# Side-chain replacements in a nanobody against a yeast glutaredoxin domain

The surface covered by this nanobody lay on a glutaredoxin domain-containing protein from Saccharomycetales. It spanned helices, strands and adjoining loops, and mixed hydrophobic side chains with charged ones.

Target sequence: MFQWFTSWFKSEPVSPELKKDIESTISSNKVVVYSKSYCPYCSSTKDLLSKYNQNFKLIELDTLSNGSTIQNALQEITGQRTVPNIFINGKHIGGNSDLQTLNSQGKLQSLLN

Starting nanobody: EVQLVESGGGVVQPGGSLRLSCAASRFDIRFFNLYWYRQAAGIERELIASIDISGSTDYVDSVKGRFTISRDNSENTMYLQMNSLRAEDTGLYYCAREKPGRRLGGLSGDPDNVYWGQGTLVTVSS

Computed backbone of the complex, before any changes:
Amino acid sequence: MFQWFTSWFKSEPVSPELKKDIESTISSNKVVVYSKSYCPYCSSTKDLLSKYNQNFKLIELDTLSNGSTIQNALQEITGQRTVPNIFINGKHIGGNSDLQTLNSQGKLQSLLN
Amino acid sequence: EVQLVESGGGVVQPGGSLRLSCAASRFDIRFFNLYWYRQAAGIERELIASIDISGSTDYVDSVKGRFTISRDNSENTMYLQMNSLRAEDTGLYYCAREKPGRRLGGLSGDPDNVYWGQGTLVTVSS
């Protein structure tokens, strides 16, 4: 009787299968950008990566029925829910401002090599 | 909010051993480089050991061969095994996770670019 009631008052859990899928995506692609197609910061990220002639795995969350659940999973994995949410070589980079900071420090090219 | 909680500090005689733990919550350590720092009285915190996401480690000369950093991704926990302890190892020990957009590697990390734990005290005395 009260099992569903206690589940109702907890934060909605991200399934282990979804986390596993996200981890697989991050590990099998050199650059992964979780994005929303209308977001200016996401556009800035795409522009910067294109400037380096860098192909990247793009996940446009606003086009996915489970996009919000993916954002919840990313929050649990990294502490960041916002887009763009960027990974390079399996490491969490952060958002657009973080990527731009790495670029301004001259460190982005070596990460992409 | 990202949390790091150190434990395992205590009082030990010279030549003794301690194992420090760093329990992480609200993030998965497998996607982040991790660090141990220490702070002796009247001195700034110094980076003493690092471990990257691939498991590669680095140490300052003063602890090399005596201290071992490790991670257990399944327990979301980092460790520092400290052997052959000396009086100069006395201090507060902090674990740290890199902040987003800050590229830390090896022992060249900037202490302003990490999230800190609360510290655990290690005292090496007779």
């Amino acid at each position: 009787m009260f099992q569903w009631f206690t589940s109702w008052f907890k934060s909605e859990p991200v399934s282990p299968e979804l986390k596993k899928d996200i981890e697989s995506t991050i590990s099998s692609n050199k650059v992964v950008v979780y994005s929303k197609s209308y977001c200016p910061y996401c556009s800035s990220t795409k522009d910067l990566l294109s400037k380096y002639n860098q192909n990247f795995k793009l996940i446009e969350l606003d086009t996915l029925s489970n996009g919000s659940t993916i954002q919840n999973a990313l929050q649990e994995i990294t502490g960041q829910r916002t887009v763009p949410n960027i990974f390079i070589n399996g490491k969490h980079i952060g958002g657009n401002s973080d990527l731009q900071t790495l670029n301004s420090q001259g460190k982005l090219q070596s990460l992409l090599n | 909010e990202v949390q790091l909680v150190e434990s395992g500090g205590g009082v030990v005689q010279p030549g003794g051993s301690l194992r420090l733990s760093c329990a992480a919550s609200r993030f998965d350590i497998r996607f982040f480089n991790l660090y141990w720092y220490r702070q002796a009285a009247g001195i700034e915190r110094e980076l003493i050991a690092s471990i990257d996401i691939s498991g590669s480690t680095d140490y300052v000369d003063s602890v090399k061969g005596r201290f071992t950093i490790s991670r257990d991704n399944s327990e979301n926990t980092m460790y520092l095994q400290m052997n052959s302890l000396r009086a100069e190892d006395t201090g507060l020990y902090y674990c740290a996770r890199e902040k987003p957009g800050r590229r830390l590697g090896g022992l060249s990390g900037d202490p302003d670019n990490v999230y800190w734990g609360q510290g655990t005290l290690v005292t090496v005395s007779s």

All structures and outcomes reflect how a predictive model saw the interface, and none was measured in a laboratory. Numbering runs sequentially along each chain rather than following an antibody scheme. Every replacement was made in the binder, on the best design so far.

## 1. P100D

P100, in CDR3, only grazed target I93, G94 and D98. The P100D variant was predicted to be a weaker binder than the starting design and was set aside. It could not be placed reliably on the target. Aspartate may have been repelled by target D98, or the loop may have needed proline's rigidity.

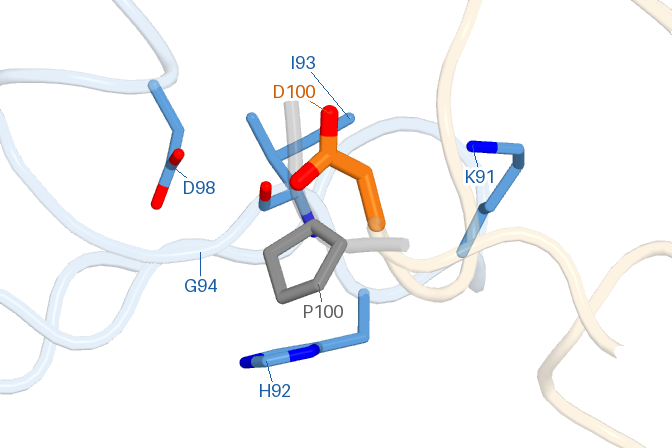
P100D laid onto the earlier pose, with the old side chain gray, the new one orange, and target K91, H92, I93, G94 and D98 blue. Only one of the repeated predictions is pictured each time, with dashes for its possible hydrogen bonds; the text goes by what most predictions agree on, which may be fewer bonds.

## 2. R103E

R103, in CDR3, rested against target K107. With R103E, the nanobody was expected to bind far better, and this candidate became the best design so far. Glutamate only brushed target K107 and L111, so the gain probably came from charge: an acid had replaced a positive side chain beside a lysine.

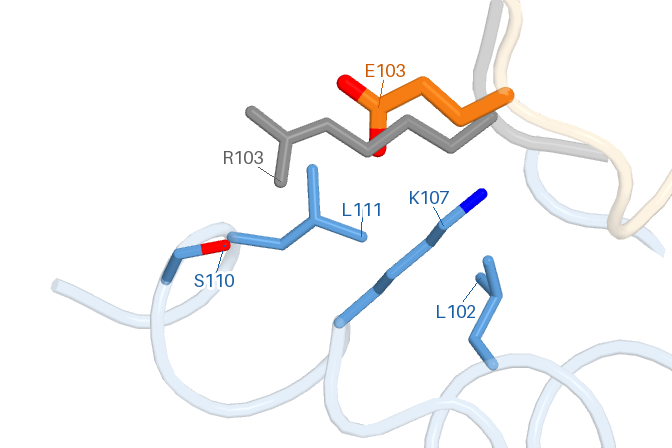
R103E with target L102, K107, S110 and L111.

## 3. E103R/G106S

In CDR3, E103 lightly touched target K107 and L111, while G106 had no persistent contact. The computed verdict on E103R/G106S was much worse binding, and the pair was dropped. S106 made no lasting contact either, and arginine again put a positive charge near target K107. Given the previous candidate, this repulsion was the likely cause.

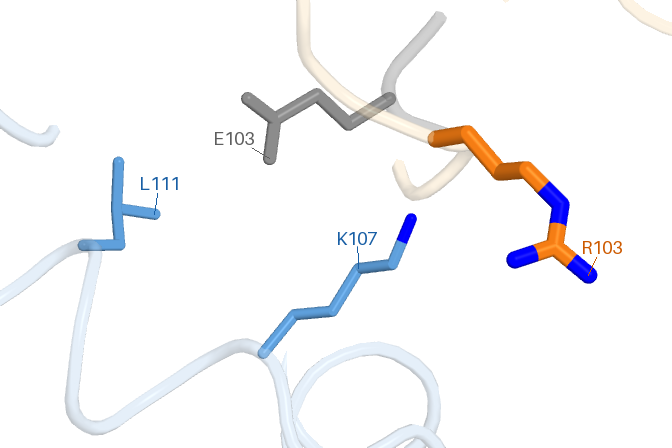
E103R with target K107 and L111.

## 4. I53D/R97N

I53, in CDR2, lay against target G90 and K91, and R97, in CDR3, skimmed target T78. The I53D/R97N candidate was modelled as a far weaker binder and was discarded. No dependable pose emerged. Exchanging a hydrophobic contact for a strongly hydrated carboxylate may have been costly, but the two replacements could not be separated.

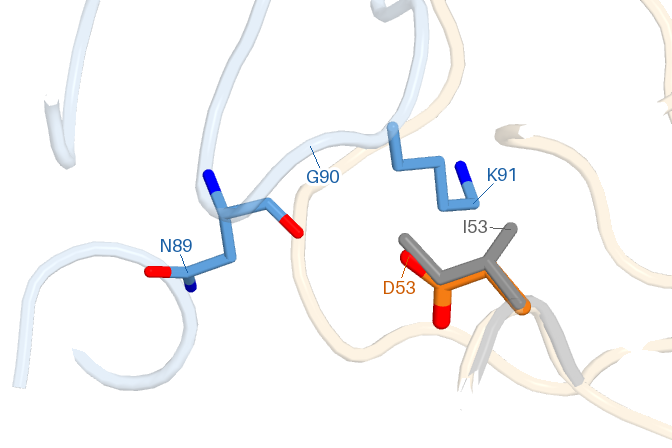
I53D laid onto the earlier pose, with target N89, G90 and K91.

## 5. F32Y

F32, in CDR1, packed against target T78 and H92. With F32Y, the nanobody was predicted to bind about equally well, so phenylalanine stayed. Tyrosine lay against target H92 and hydrogen-bonded to it and to the backbone of target T78. These bonds perhaps only repaid the cost of removing water from the hydroxyl.

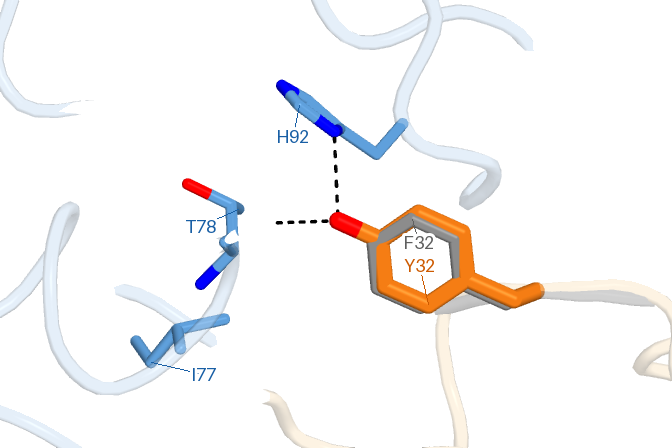
F32Y with target I77, T78 and H92.

## 6. G101S

G101, in CDR3, shared a backbone hydrogen bond with target I93. Predicted binding worsened greatly with G101S, and glycine was retained. The variant's placement was uncertain. Such a close backbone approach may have left no room for a side chain, or required a conformation that glycine adopts most easily.

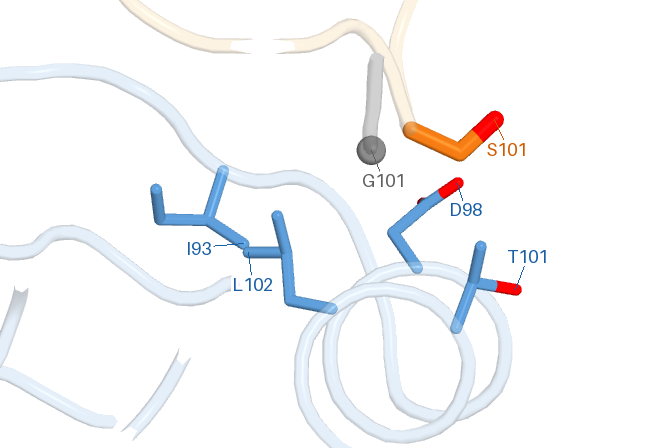
G101S with target I93, D98, T101 and L102.

## 7. F31Y

F31, in CDR1, sat against target E23, I26, I77 and F87, with a backbone hydrogen bond to target H92. The F31Y variant was predicted to be a stronger binder and became the best design so far. Tyrosine kept the bond and the hydrophobic contacts but no longer packed against target E23. Binder D28 also ceased to lie close to that glutamate, so reduced repulsion may have contributed.

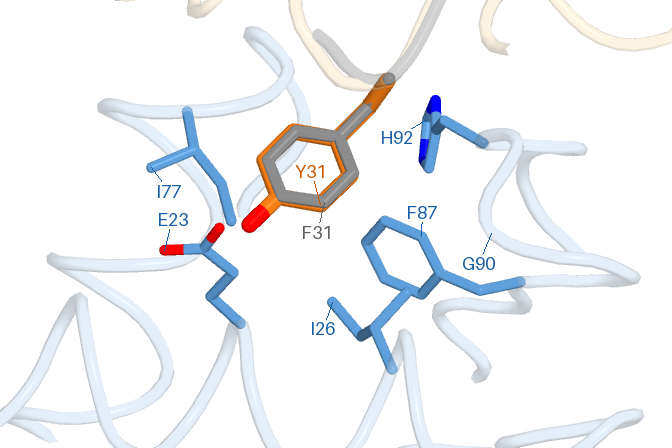
F31Y with target E23, I26, I77, F87, G90 and H92.

## 8. R30Y/Y31W

In CDR1, R30 formed a salt bridge with target E23, and Y31 covered target I26, I77 and F87. With R30Y/Y31W, the nanobody was expected to bind far worse, and neither replacement was kept. The complex could not be modelled with confidence. Loss of the charge pair, the bulk of tryptophan or both could have been responsible.

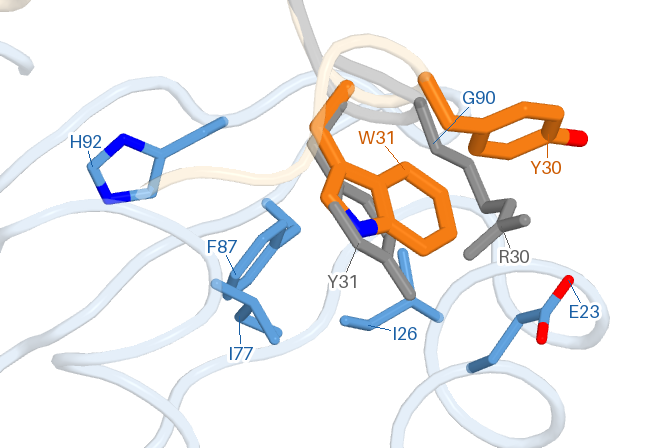
R30Y/Y31W laid onto the earlier pose, with target E23, I26, I77, F87, G90 and H92.

## 9. Y31T

Y31 joined its packing against target I26, I77 and F87 to a backbone bond with target H92. The computed verdict on Y31T was much worse binding, so tyrosine remained. No reliable pose was found. Threonine was probably too short to cover this hydrophobic patch, and its hydroxyl no substitute for a ring.

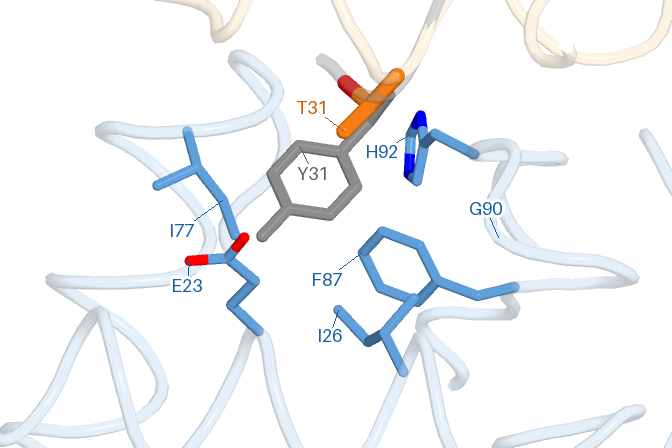
Y31T laid onto the earlier pose, with target E23, I26, I77, F87, G90 and H92.

## 10. D28T/R102T

D28, in CDR1, touched target I77 and shared a backbone hydrogen bond with it, while R102, in CDR3, had no stable partner. The D28T/R102T candidate was modelled as a stronger binder and became the best design so far. T28 preserved the aspartate's contacts, T102 grazed target K91 and L102, and binder E103 now rested on target L111. Removing an acid from the region of target E23, or a base from that of target K91, may have helped, but neither replacement was tested alone.

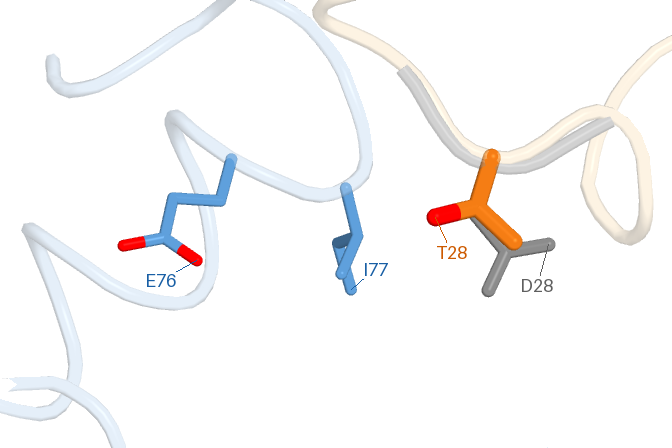
D28T with target E76 and I77.

## 11. R30Y

R30 both lay against target E23 and paired with its charge. With R30Y alone, the nanobody was predicted to bind far worse, and arginine was kept. Tyrosine still touched target E23 and hydrogen-bonded to it, suggesting that a neutral partner could not stand in for the salt bridge. This also left tryptophan's part in candidate 8 unresolved.

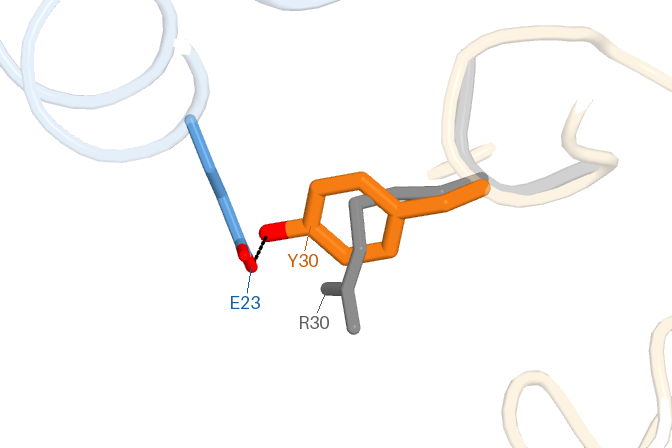
R30Y with target E23.

## 12. T28N/E98D

T28 contacted target I77, while E98, in CDR3, lay along target K91 and formed a salt bridge with it. Computed binding worsened with T28N/E98D, and the pair was dropped. N28 kept the threonine's contacts. Binder D98 kept the bridge but not the packing against target K91, which binder N33 now touched, and binder R97 lost its hydrogen bond to the target T78 backbone. The shorter acid may have shifted CDR3, although its effect was not isolated.

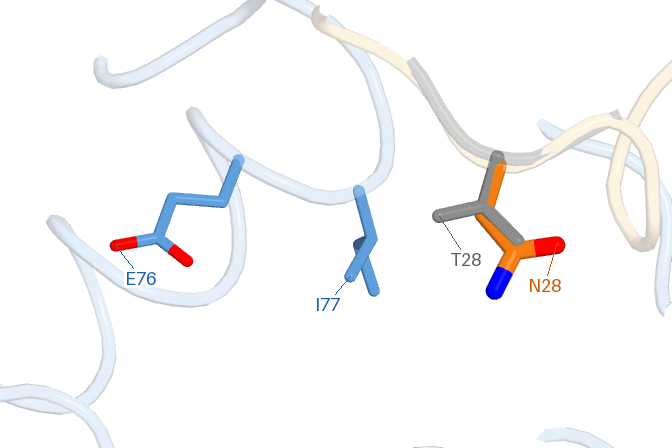
T28N with target E76 and I77.

## 13. Y31T

In the design now carrying D28T/R102T, Y31 still covered target I26, I77 and F87. The Y31T variant was again predicted to be a far weaker binder and was discarded. Threonine kept the backbone bond to target H92 but packed only against target F87, and binder E103 lost its packing against target L111. A new hydrogen bond from binder T28 to target E23 apparently could not offset the uncovered patch.

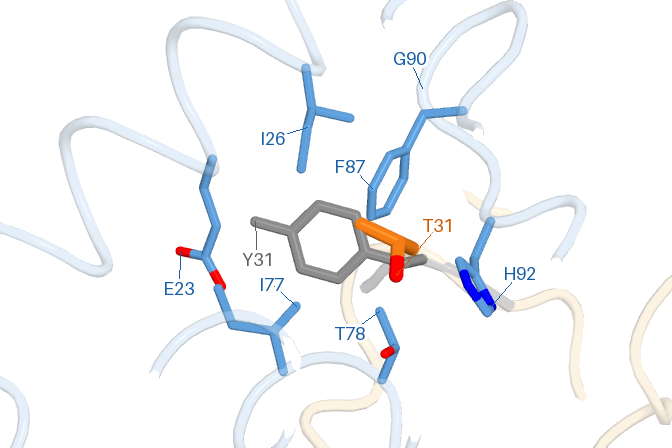
Y31T with target E23, I26, I77, T78, F87, G90 and H92.

## 14. R30K/I53T

R30 paired with target E23, and I53 rested on target G90 and K91. With R30K/I53T, the nanobody was expected to bind worse, and neither replacement was carried forward. K30 merely brushed target E23 and G90, and T53 packed only against target K91. Binder E98 lost its packing on that lysine, while binder E103 traded packing on target L111 for a backbone hydrogen bond with target K107. Either the missing salt bridge or the looser packing could have explained the decline.

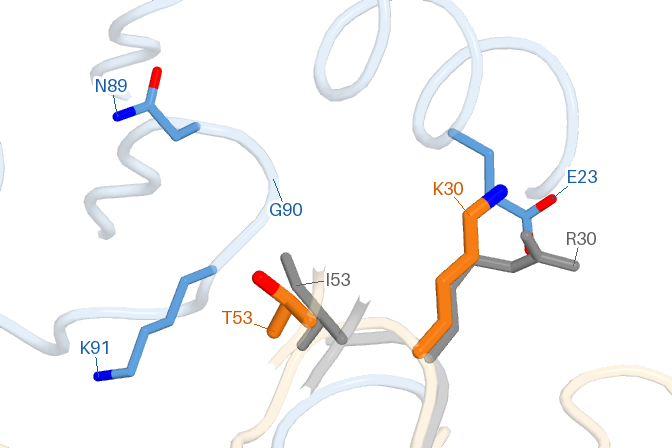
R30K/I53T with target E23, N89, G90 and K91.

## 15. R30K

R30 offered target E23 both a positive charge and a packing surface. The computed verdict on R30K alone was worse binding, so arginine stayed. Lysine formed the salt bridge without the packing. The loss was smaller than with tyrosine, suggesting that charge mattered and that arginine's longer, flat-ended side chain added a closer fit.

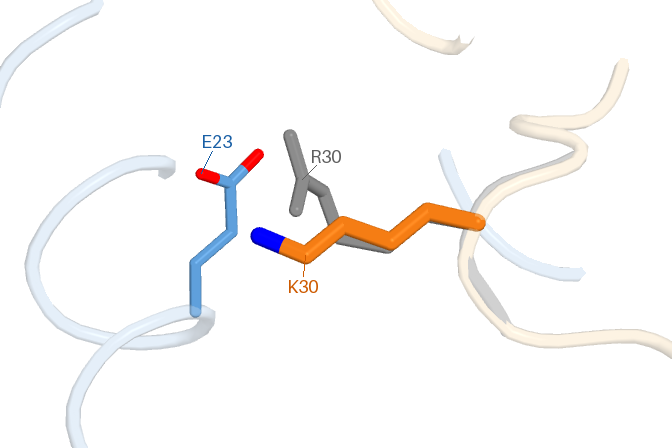
R30K with target E23.

## 16. Y31L

The ring of Y31 spanned target I26, I77 and F87, and its backbone bonded to target H92. The Y31L variant was modelled as a far weaker binder and was set aside. Leucine reached only target I26 and lost the backbone bond. Binder F27, T28 and L104 gained contacts with target E76, E23 and K91, respectively, but binder R30 and E98 lost packing, and binder E103 lost a salt bridge to target K91. Hydrophobicity without an aromatic ring seemed insufficient to seat the interface.

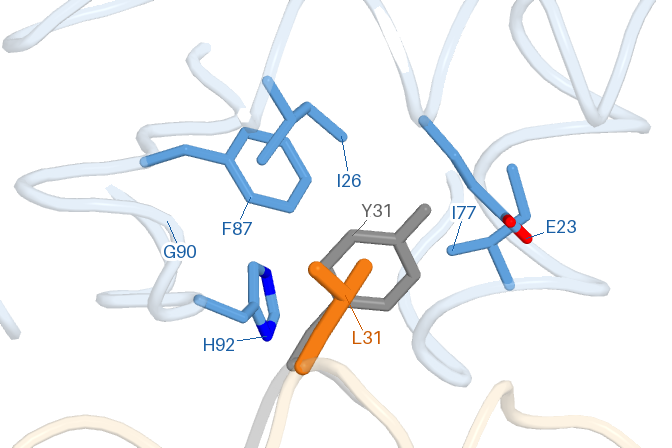
Y31L with target E23, I26, I77, F87, G90 and H92.

## What the predictions favored

The best design overall was candidate 10, carrying D28T/F31Y/R102T/R103E. It was predicted to bind far better than the starting nanobody, with a confidently modelled interface.

Final nanobody: EVQLVESGGGVVQPGGSLRLSCAASRFTIRYFNLYWYRQAAGIERELIASIDISGSTDYVDSVKGRFTISRDNSENTMYLQMNSLRAEDTGLYYCAREKPGTELGGLSGDPDNVYWGQGTLVTVSS

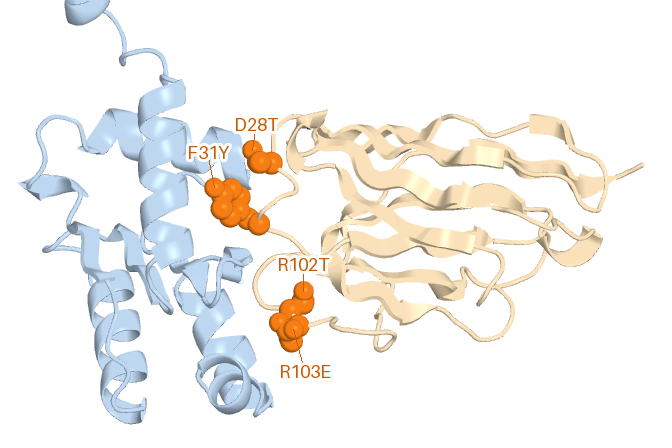
The final complex, with the target pale blue, the binder pale orange and the side chains that differ from the start as orange spheres.

In CDR1, the predictions favored an aromatic ring at position 31, preferably tyrosine, over target I26, I77 and F87, and arginine at position 30 against target E23. Position 32 accepted phenylalanine or tyrosine. In CDR3, they favored proline at 100, glycine at 101 against the backbone of target I93, and glutamate at 103 near target K91 and K107. Binder T28, I53, R97, E98 and T102 were also preferred, though only on the evidence of paired replacements.

The changes to avoid in the binder, by these predictions, were a small or aliphatic residue at 31, loss of arginine at 30, aspartate at 100, even a small side chain at 101, and a positive charge at 103 beside the target's lysines.